Biochemist: The target is a bacterial ferredoxin: MAGGGSVSAPSTEANGKRGPRGTVVIDAERCKGCELCIPACPPEVLRMSSNRNASGYLLPELLEGCTGCGACLMVCPDFCFEVYRFDPKAAEGA

The starting nanobody, numbered sequentially along its chain, is: QVQLQESGGGLVQPGGSLRLSCAASGFTSDDYNMSWVRQAPGEGREWVSTIDWRDGTTYYADSVKGRFTIARDNVKNTLYLLMDSLKSDDTAVYYCARLEFDYPLRLYWGQGTQVTVSS

The two are predicted to dock like this:
Amino acid sequence: MAGGGSVSAPSTEANGKRGPRGTVVIDAERCKGCELCIPACPPEVLRMSSNRNASGYLLPELLEGCTGCGACLMVCPDFCFEVYRFDPKAAEGA
Amino acid sequence: QVQLQESGGGLVQPGGSLRLSCAASGFTSDDYNMSWVRQAPGEGREWVSTIDWRDGTTYYADSVKGRFTIARDNVKNTLYLLMDSLKSDDTAVYYCARLEFDYPLRLYWGQGTQVTVSS
């Protein structure tokens, strides 16, 4: 057995290209278009769109493949993201 | 009382190494991830790395891939960041963050530990 406890020895590649499934809800009216969330997204599923909020700021949009990791929330100065993660066991059990 | 306590920061030369630790205590959720986020003076926050505590999946910002390693010790409930090949632009306060997926969503931060890369 590999050692006691869960020691994560990640590969040189980002072994998180698809982890647990999740999503975010974006509060468009809080966004000021700073774009900090874009490089923070590990699966690269956020990009700036052509849509604007009422204040005129361009908004990010979510693509497929979000893992629910919350990195976007952690870097957003305007707290625009609500993060949801799907429990694999709950999604499996019906 | 929940607590995240970071340690291991300090002054290091370019090319040097450090190991940061974040000890977690008092938490009861089993559905969470933990992250390192850094912030230099006058800058926005920069996400560094995340580990999903349930399955051990790891993620890294492009700026640190190949140089930093996130790791955990489930027995000690401690998060690590092993930093190699440090550069001056790695200078920042490094924060441990814990995101719990019990609703309502809870995001906890440590106090931060200063890393300074300077000759």

Structural biologist: All structures and binding effects here are computed, so they are plausible guesses rather than measurements.

Biochemist: The first round makes D31N in the nanobody's CDR1 and D52K in CDR2. What happens?

Structural biologist: Both aspartates form salt bridges with target R85. Predicted binding is far weaker, so the starting design remains the parent, the one we build on. The variant has no reliable pose, but removing two acids and putting lysine near an arginine probably turns attraction into repulsion.

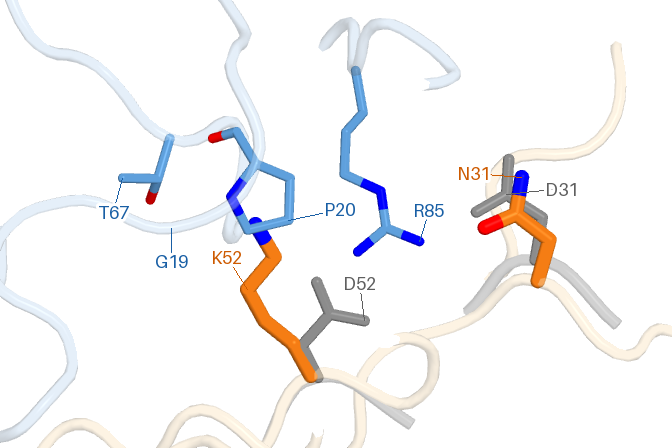
D31N and D52K overlaid on the parent's pose near target R85, with old side chains gray, new ones orange and target residues blue. Throughout, dashed lines are the polar contacts of just the one model drawn; some don't hold up in repeat predictions, and the text doesn't count them.

Biochemist: What about D31N with L107F in CDR3?

Structural biologist: D31 pairs with target R85, and L107 rests against target L73 and M74. The pair weakens predicted binding. The binder shifts, N31 only grazes R85, and F107 moves to target F79. Either lost interaction could be responsible.

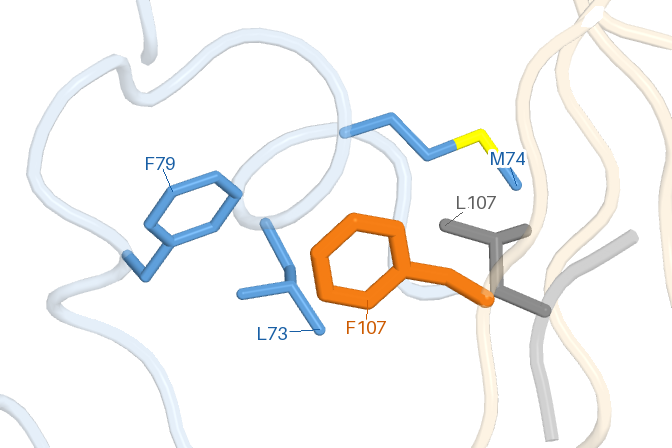
L107F beside target L73, M74 and F79.

Biochemist: And S29H in CDR1 with T57I in CDR2?

Structural biologist: Neither original residue touches the target consistently. Predicted binding is about the same, and the parent stays. H29 finds no partner and I57 merely brushes target E13 and G19, so both seem peripheral.

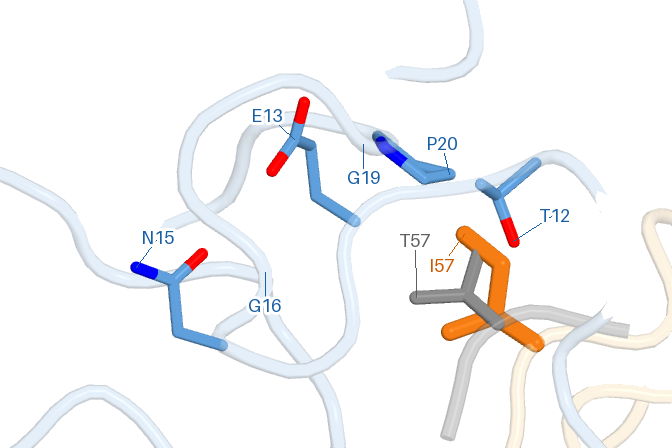
T57I near target E13 and G19.

Biochemist: What do N33D in CDR1 and L105Y in CDR3 do?

Structural biologist: N33 hydrogen-bonds to the backbone of target C69, and L105 lies against target V83. There is little change in predicted binding, so neither is kept. In a shifted pose, D33 loses that hydrogen bond while Y105 makes one to V83's backbone, and binder D52 switches from target R85 to R21. Gains and losses may cancel.

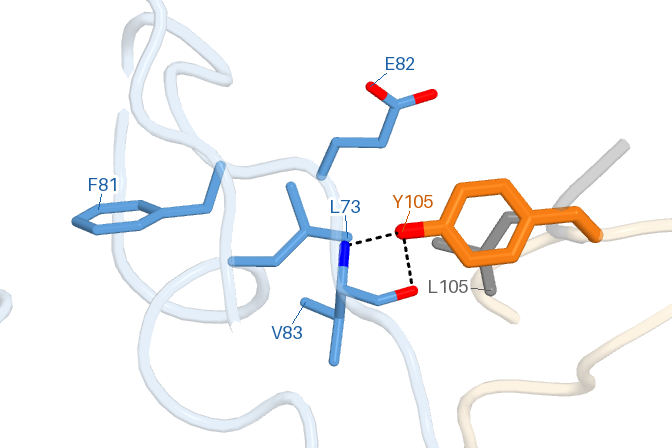
L105Y beside target E82 and V83.

Biochemist: Suppose both aspartates become amides, D31N and D52N?

Structural biologist: Each starts with a salt bridge to target R85. Binding is predicted to be weaker. N31 still hydrogen-bonds to R85, but N52 hardly reaches it. Asparagine is about aspartate's size, which suggests that the charge matters.

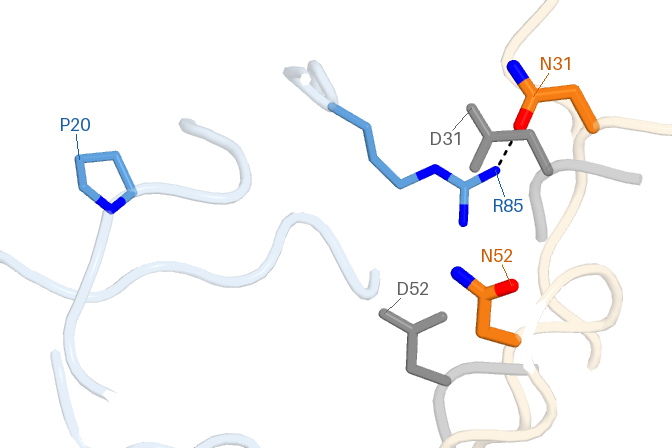
D31N and D52N with target P20 and R85.

Biochemist: How about L99M and L107Y, both in CDR3?

Structural biologist: Both leucines touch target M74, and L107 also meets target L73. This variant has weaker predicted binding. The pose moves, and M99 keeps M74 and adds target G70, while Y107 retains only L73. Tyrosine may fit this hydrophobic patch less well, though methionine could contribute.

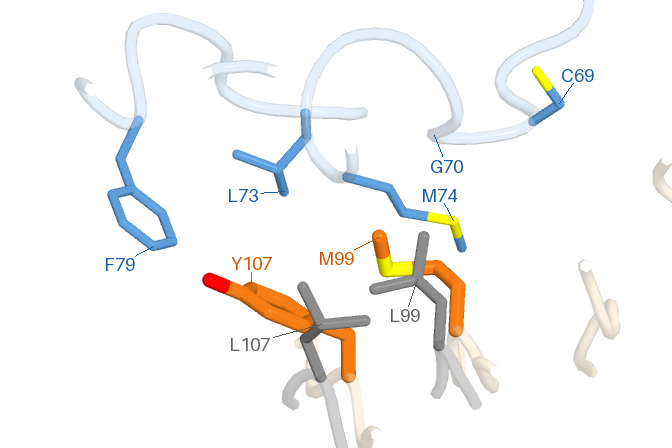
L99M and L107Y near target G70, L73 and M74.

Biochemist: And L107Y with R54K in CDR2?

Structural biologist: R54 touches target P88, close to the positive R85 and K89, while L107 covers target L73 and M74. Again, predicted binding weakens. K54 has no lasting contact, Y107 lies against target L73 and F79, and binder V37 loses M74. Poorer coverage of that methionine is one possible cost.

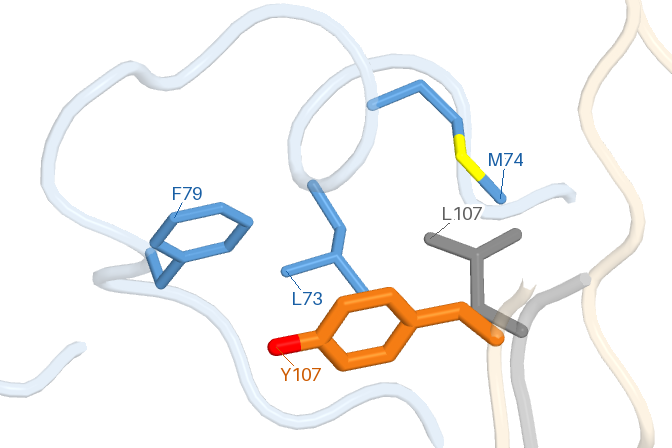
L107Y with target L73, M74 and F79.

Biochemist: What if L107Y comes with L105I?

Structural biologist: L105 sits on target V83, and L107 on target L73 and M74. The prediction is weaker binding. With the binder displaced, I105 scarcely meets V83, and Y107 keeps M74 while binder L99 loses it. Every variant with an aromatic residue at 107 has fared worse, suggesting leucine's shape suits the site, although none changes 107 alone.

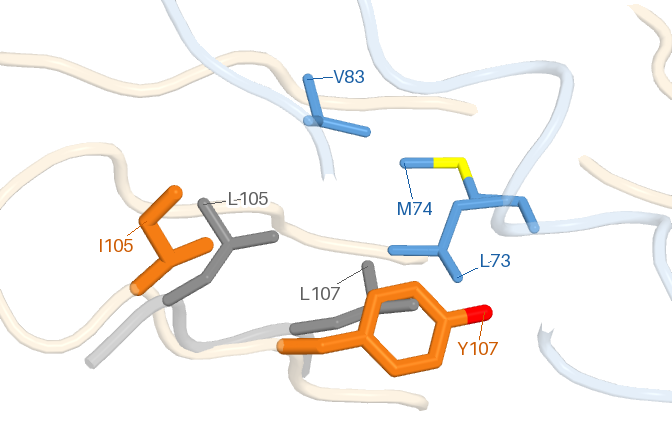
L105I and L107Y beside target L73, M74 and V83.

Biochemist: What comes of D52N with F101Y in CDR3?

Structural biologist: D52 pairs with target R85, and F101 lies against target G68 and R85. Predicted binding is essentially unchanged, so the starting design is still the parent. The pose shifts and N52 loses contact, but Y101 adds a hydrogen bond to G68's backbone. That may offset the missing salt bridge, especially with binder D31 still present.

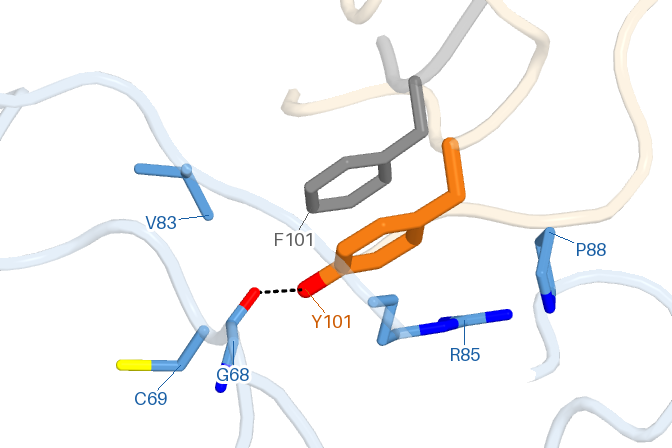
F101Y near target G68 and R85.

Biochemist: And T57K with L105T?

Structural biologist: T57 has no regular partner, and L105 contacts target V83. Predicted binding is stronger, and this becomes the parent. The binder repositions, yet K57 has no stable contact and T105 only skims V83, so the contacts don't explain the gain.

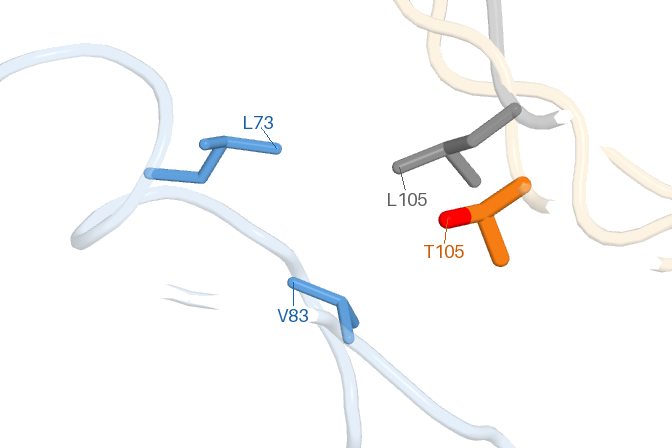
L105T beside target L73 and V83.

Biochemist: On that parent, what do D52E and W53E in CDR2 do?

Structural biologist: D52 bridges to target R85, while W53 makes no consistent contact. Together they strengthen predicted binding, and both carry forward. E52 keeps the bridge in an adjusted pose, E53 stays free, and binder R54 no longer sits near R85. Glutamate's longer reach and reduced repulsion may help, but the two substitutions can't be separated.

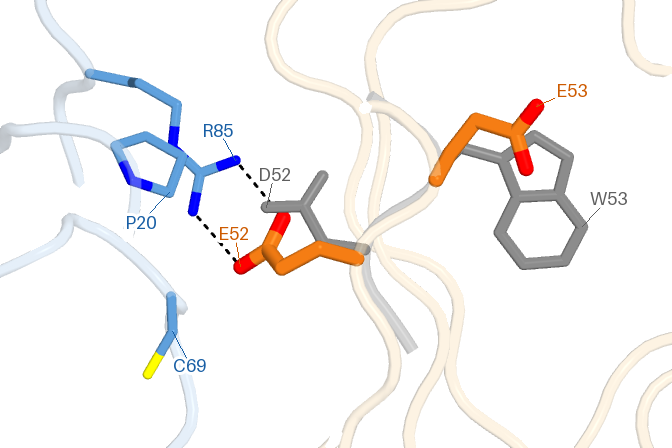
D52E and W53E near target P20, C69 and R85.

Biochemist: What about the reversions E52D and K57T?

Structural biologist: E52 pairs with target R85, and K57 now brushes target R18. Modelled binding comes out weaker. T57 has no steady partner, and binder D52 and D31 both bridge to R85, but the shifted pose returns binder R54 to that arginine's vicinity. So E52, K57 or both appear to contribute.

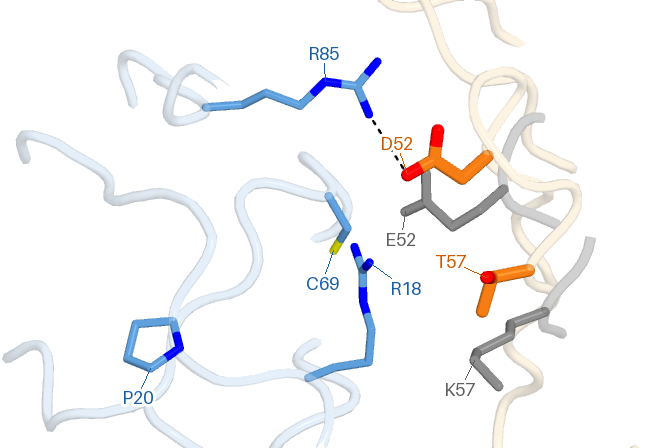
E52D and K57T with target R18 and R85.

Biochemist: How does E52Y with F101Y fare?

Structural biologist: E52 holds the salt bridge to target R85, and F101 touches target G68 and R85. Predicted binding is much weaker. Y52 settles against target C69, Y101 keeps the ring's contacts without its earlier hydrogen bond, and binder R54 approaches R85. Losing the glutamate is the likelier cause, even though binder D31 regains its bridge.

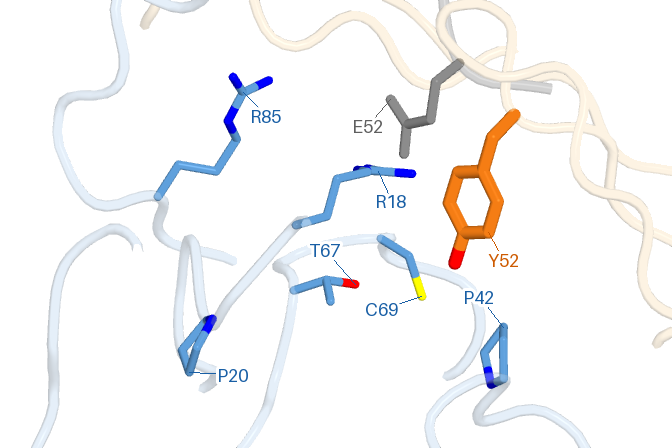
E52Y near target C69 and R85.

Biochemist: And E52L with A97Y in CDR3?

Structural biologist: E52 bridges to target R85, and A97 lightly touches target M74. Here too, expected binding is far weaker. L52 meets target T67, and Y97 hydrogen-bonds to the target backbone at C69, G70 and A71. But the binder shifts, its S35 losing M74 and its R45 losing target V75. The new bonds apparently can't repay the lost charge and disturbed packing.

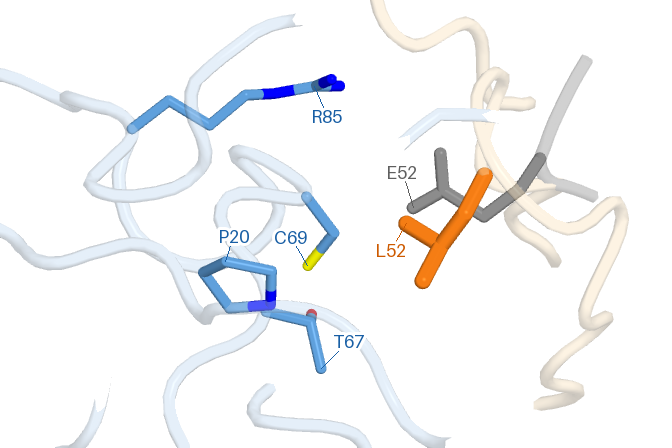
E52L near target T67 and R85.

Biochemist: What happens with Y59Q in CDR2 and L99I?

Structural biologist: Y59 rests on target P42, and L99 loosely borders target G68 to G70, M74 and V83. These give weaker predicted binding. Q59 keeps P42, and I99 sits against M74 and V83. The shifted pose gains salt bridges but brings binder R54 near target R85, so the contacts offer no clear explanation.

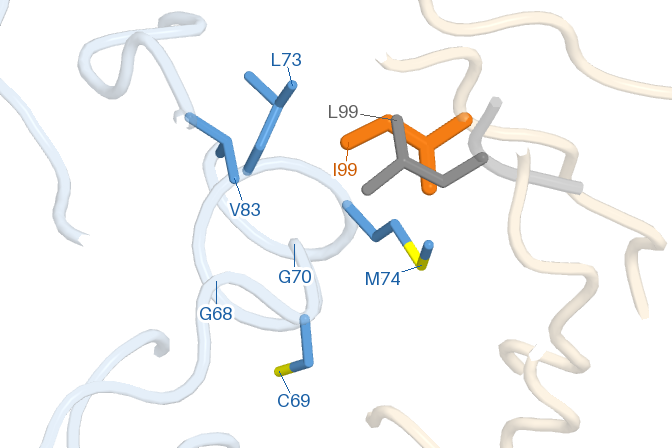
L99I with target M74 and V83.

Biochemist: And S29H with Y59V?

Structural biologist: S29 lacks a steady contact, and Y59 lies on target P42. Binding is predicted to be stronger, making this the new parent. H29 remains free, while V59 holds P42 in an altered pose. A compact hydrophobic side chain may sit better against the proline, though histidine could play a part.

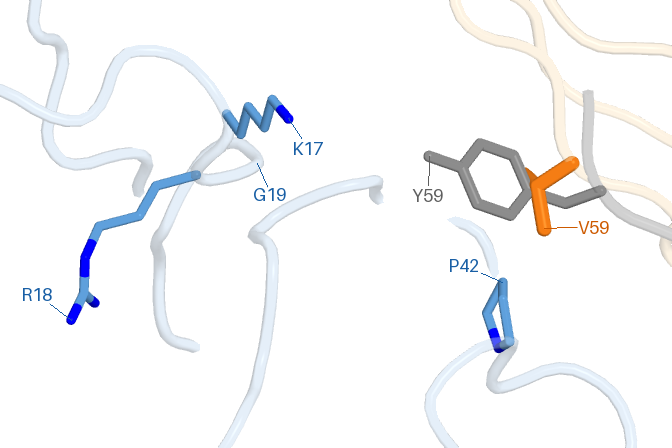
Y59V near target R18 and P42.

Biochemist: What about M34L in CDR1 with V59Y?

Structural biologist: M34 makes no regular contact, and V59 touches target P42. Predicted binding weakens, so the parent stays. L34 has no partner and Y59 still meets P42, but binder T105 loses a hydrogen bond to the backbone of target V83. This again points to valine at 59, without isolating it.

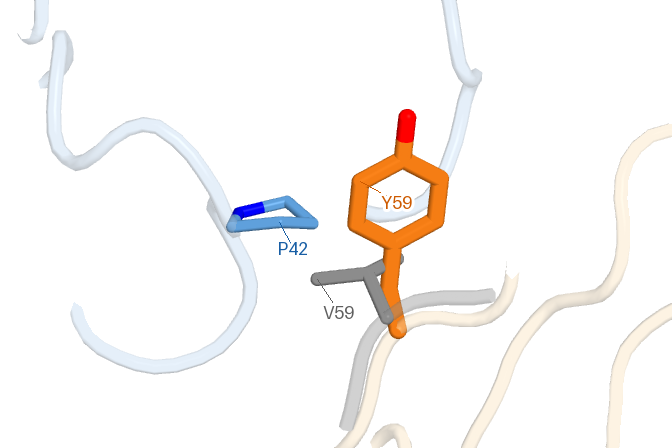
V59Y beside target P42.

Biochemist: Which design is best overall?

Structural biologist: The one carrying S29H, D52E, W53E, T57K, Y59V and L105T, with a confidently modelled interface and far stronger predicted binding than the start: QVQLQESGGGLVQPGGSLRLSCAASGFTHDDYNMSWVRQAPGEGREWVSTIEERDGKTVYADSVKGRFTIARDNVKNTLYLLMDSLKSDDTAVYYCARLEFDYPTRLYWGQGTQVTVSS

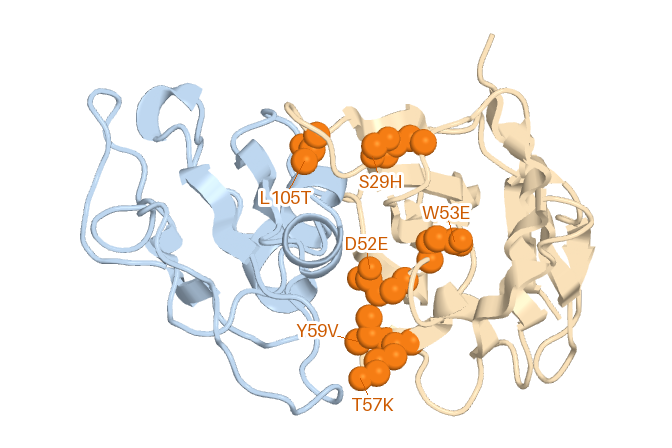
The final complex, with the target pale blue, the binder pale orange and the substituted side chains as orange spheres.

Biochemist: So what does this target want from a binder?

Structural biologist: The predictions favor enclosing target M74 with binder S35, V37, A97, L99, L107 and W109. Framework W47 covers target A40, P42 and A71, with a compact valine at 59 also on P42. Binder N33, R45 and T105 supply hydrogen bonds to the target backbone. Target R85 is best met by glutamate at 52, with F101 alongside, while binder R54 pairs with target D87. The D31 salt bridge is absent from the best design.

The predictions disfavor aromatic residues at 107, neutralizing both 31 and 52, and lysine or bulky uncharged residues at 52. Because the substitutions come in pairs, each of these preferences remains an inference.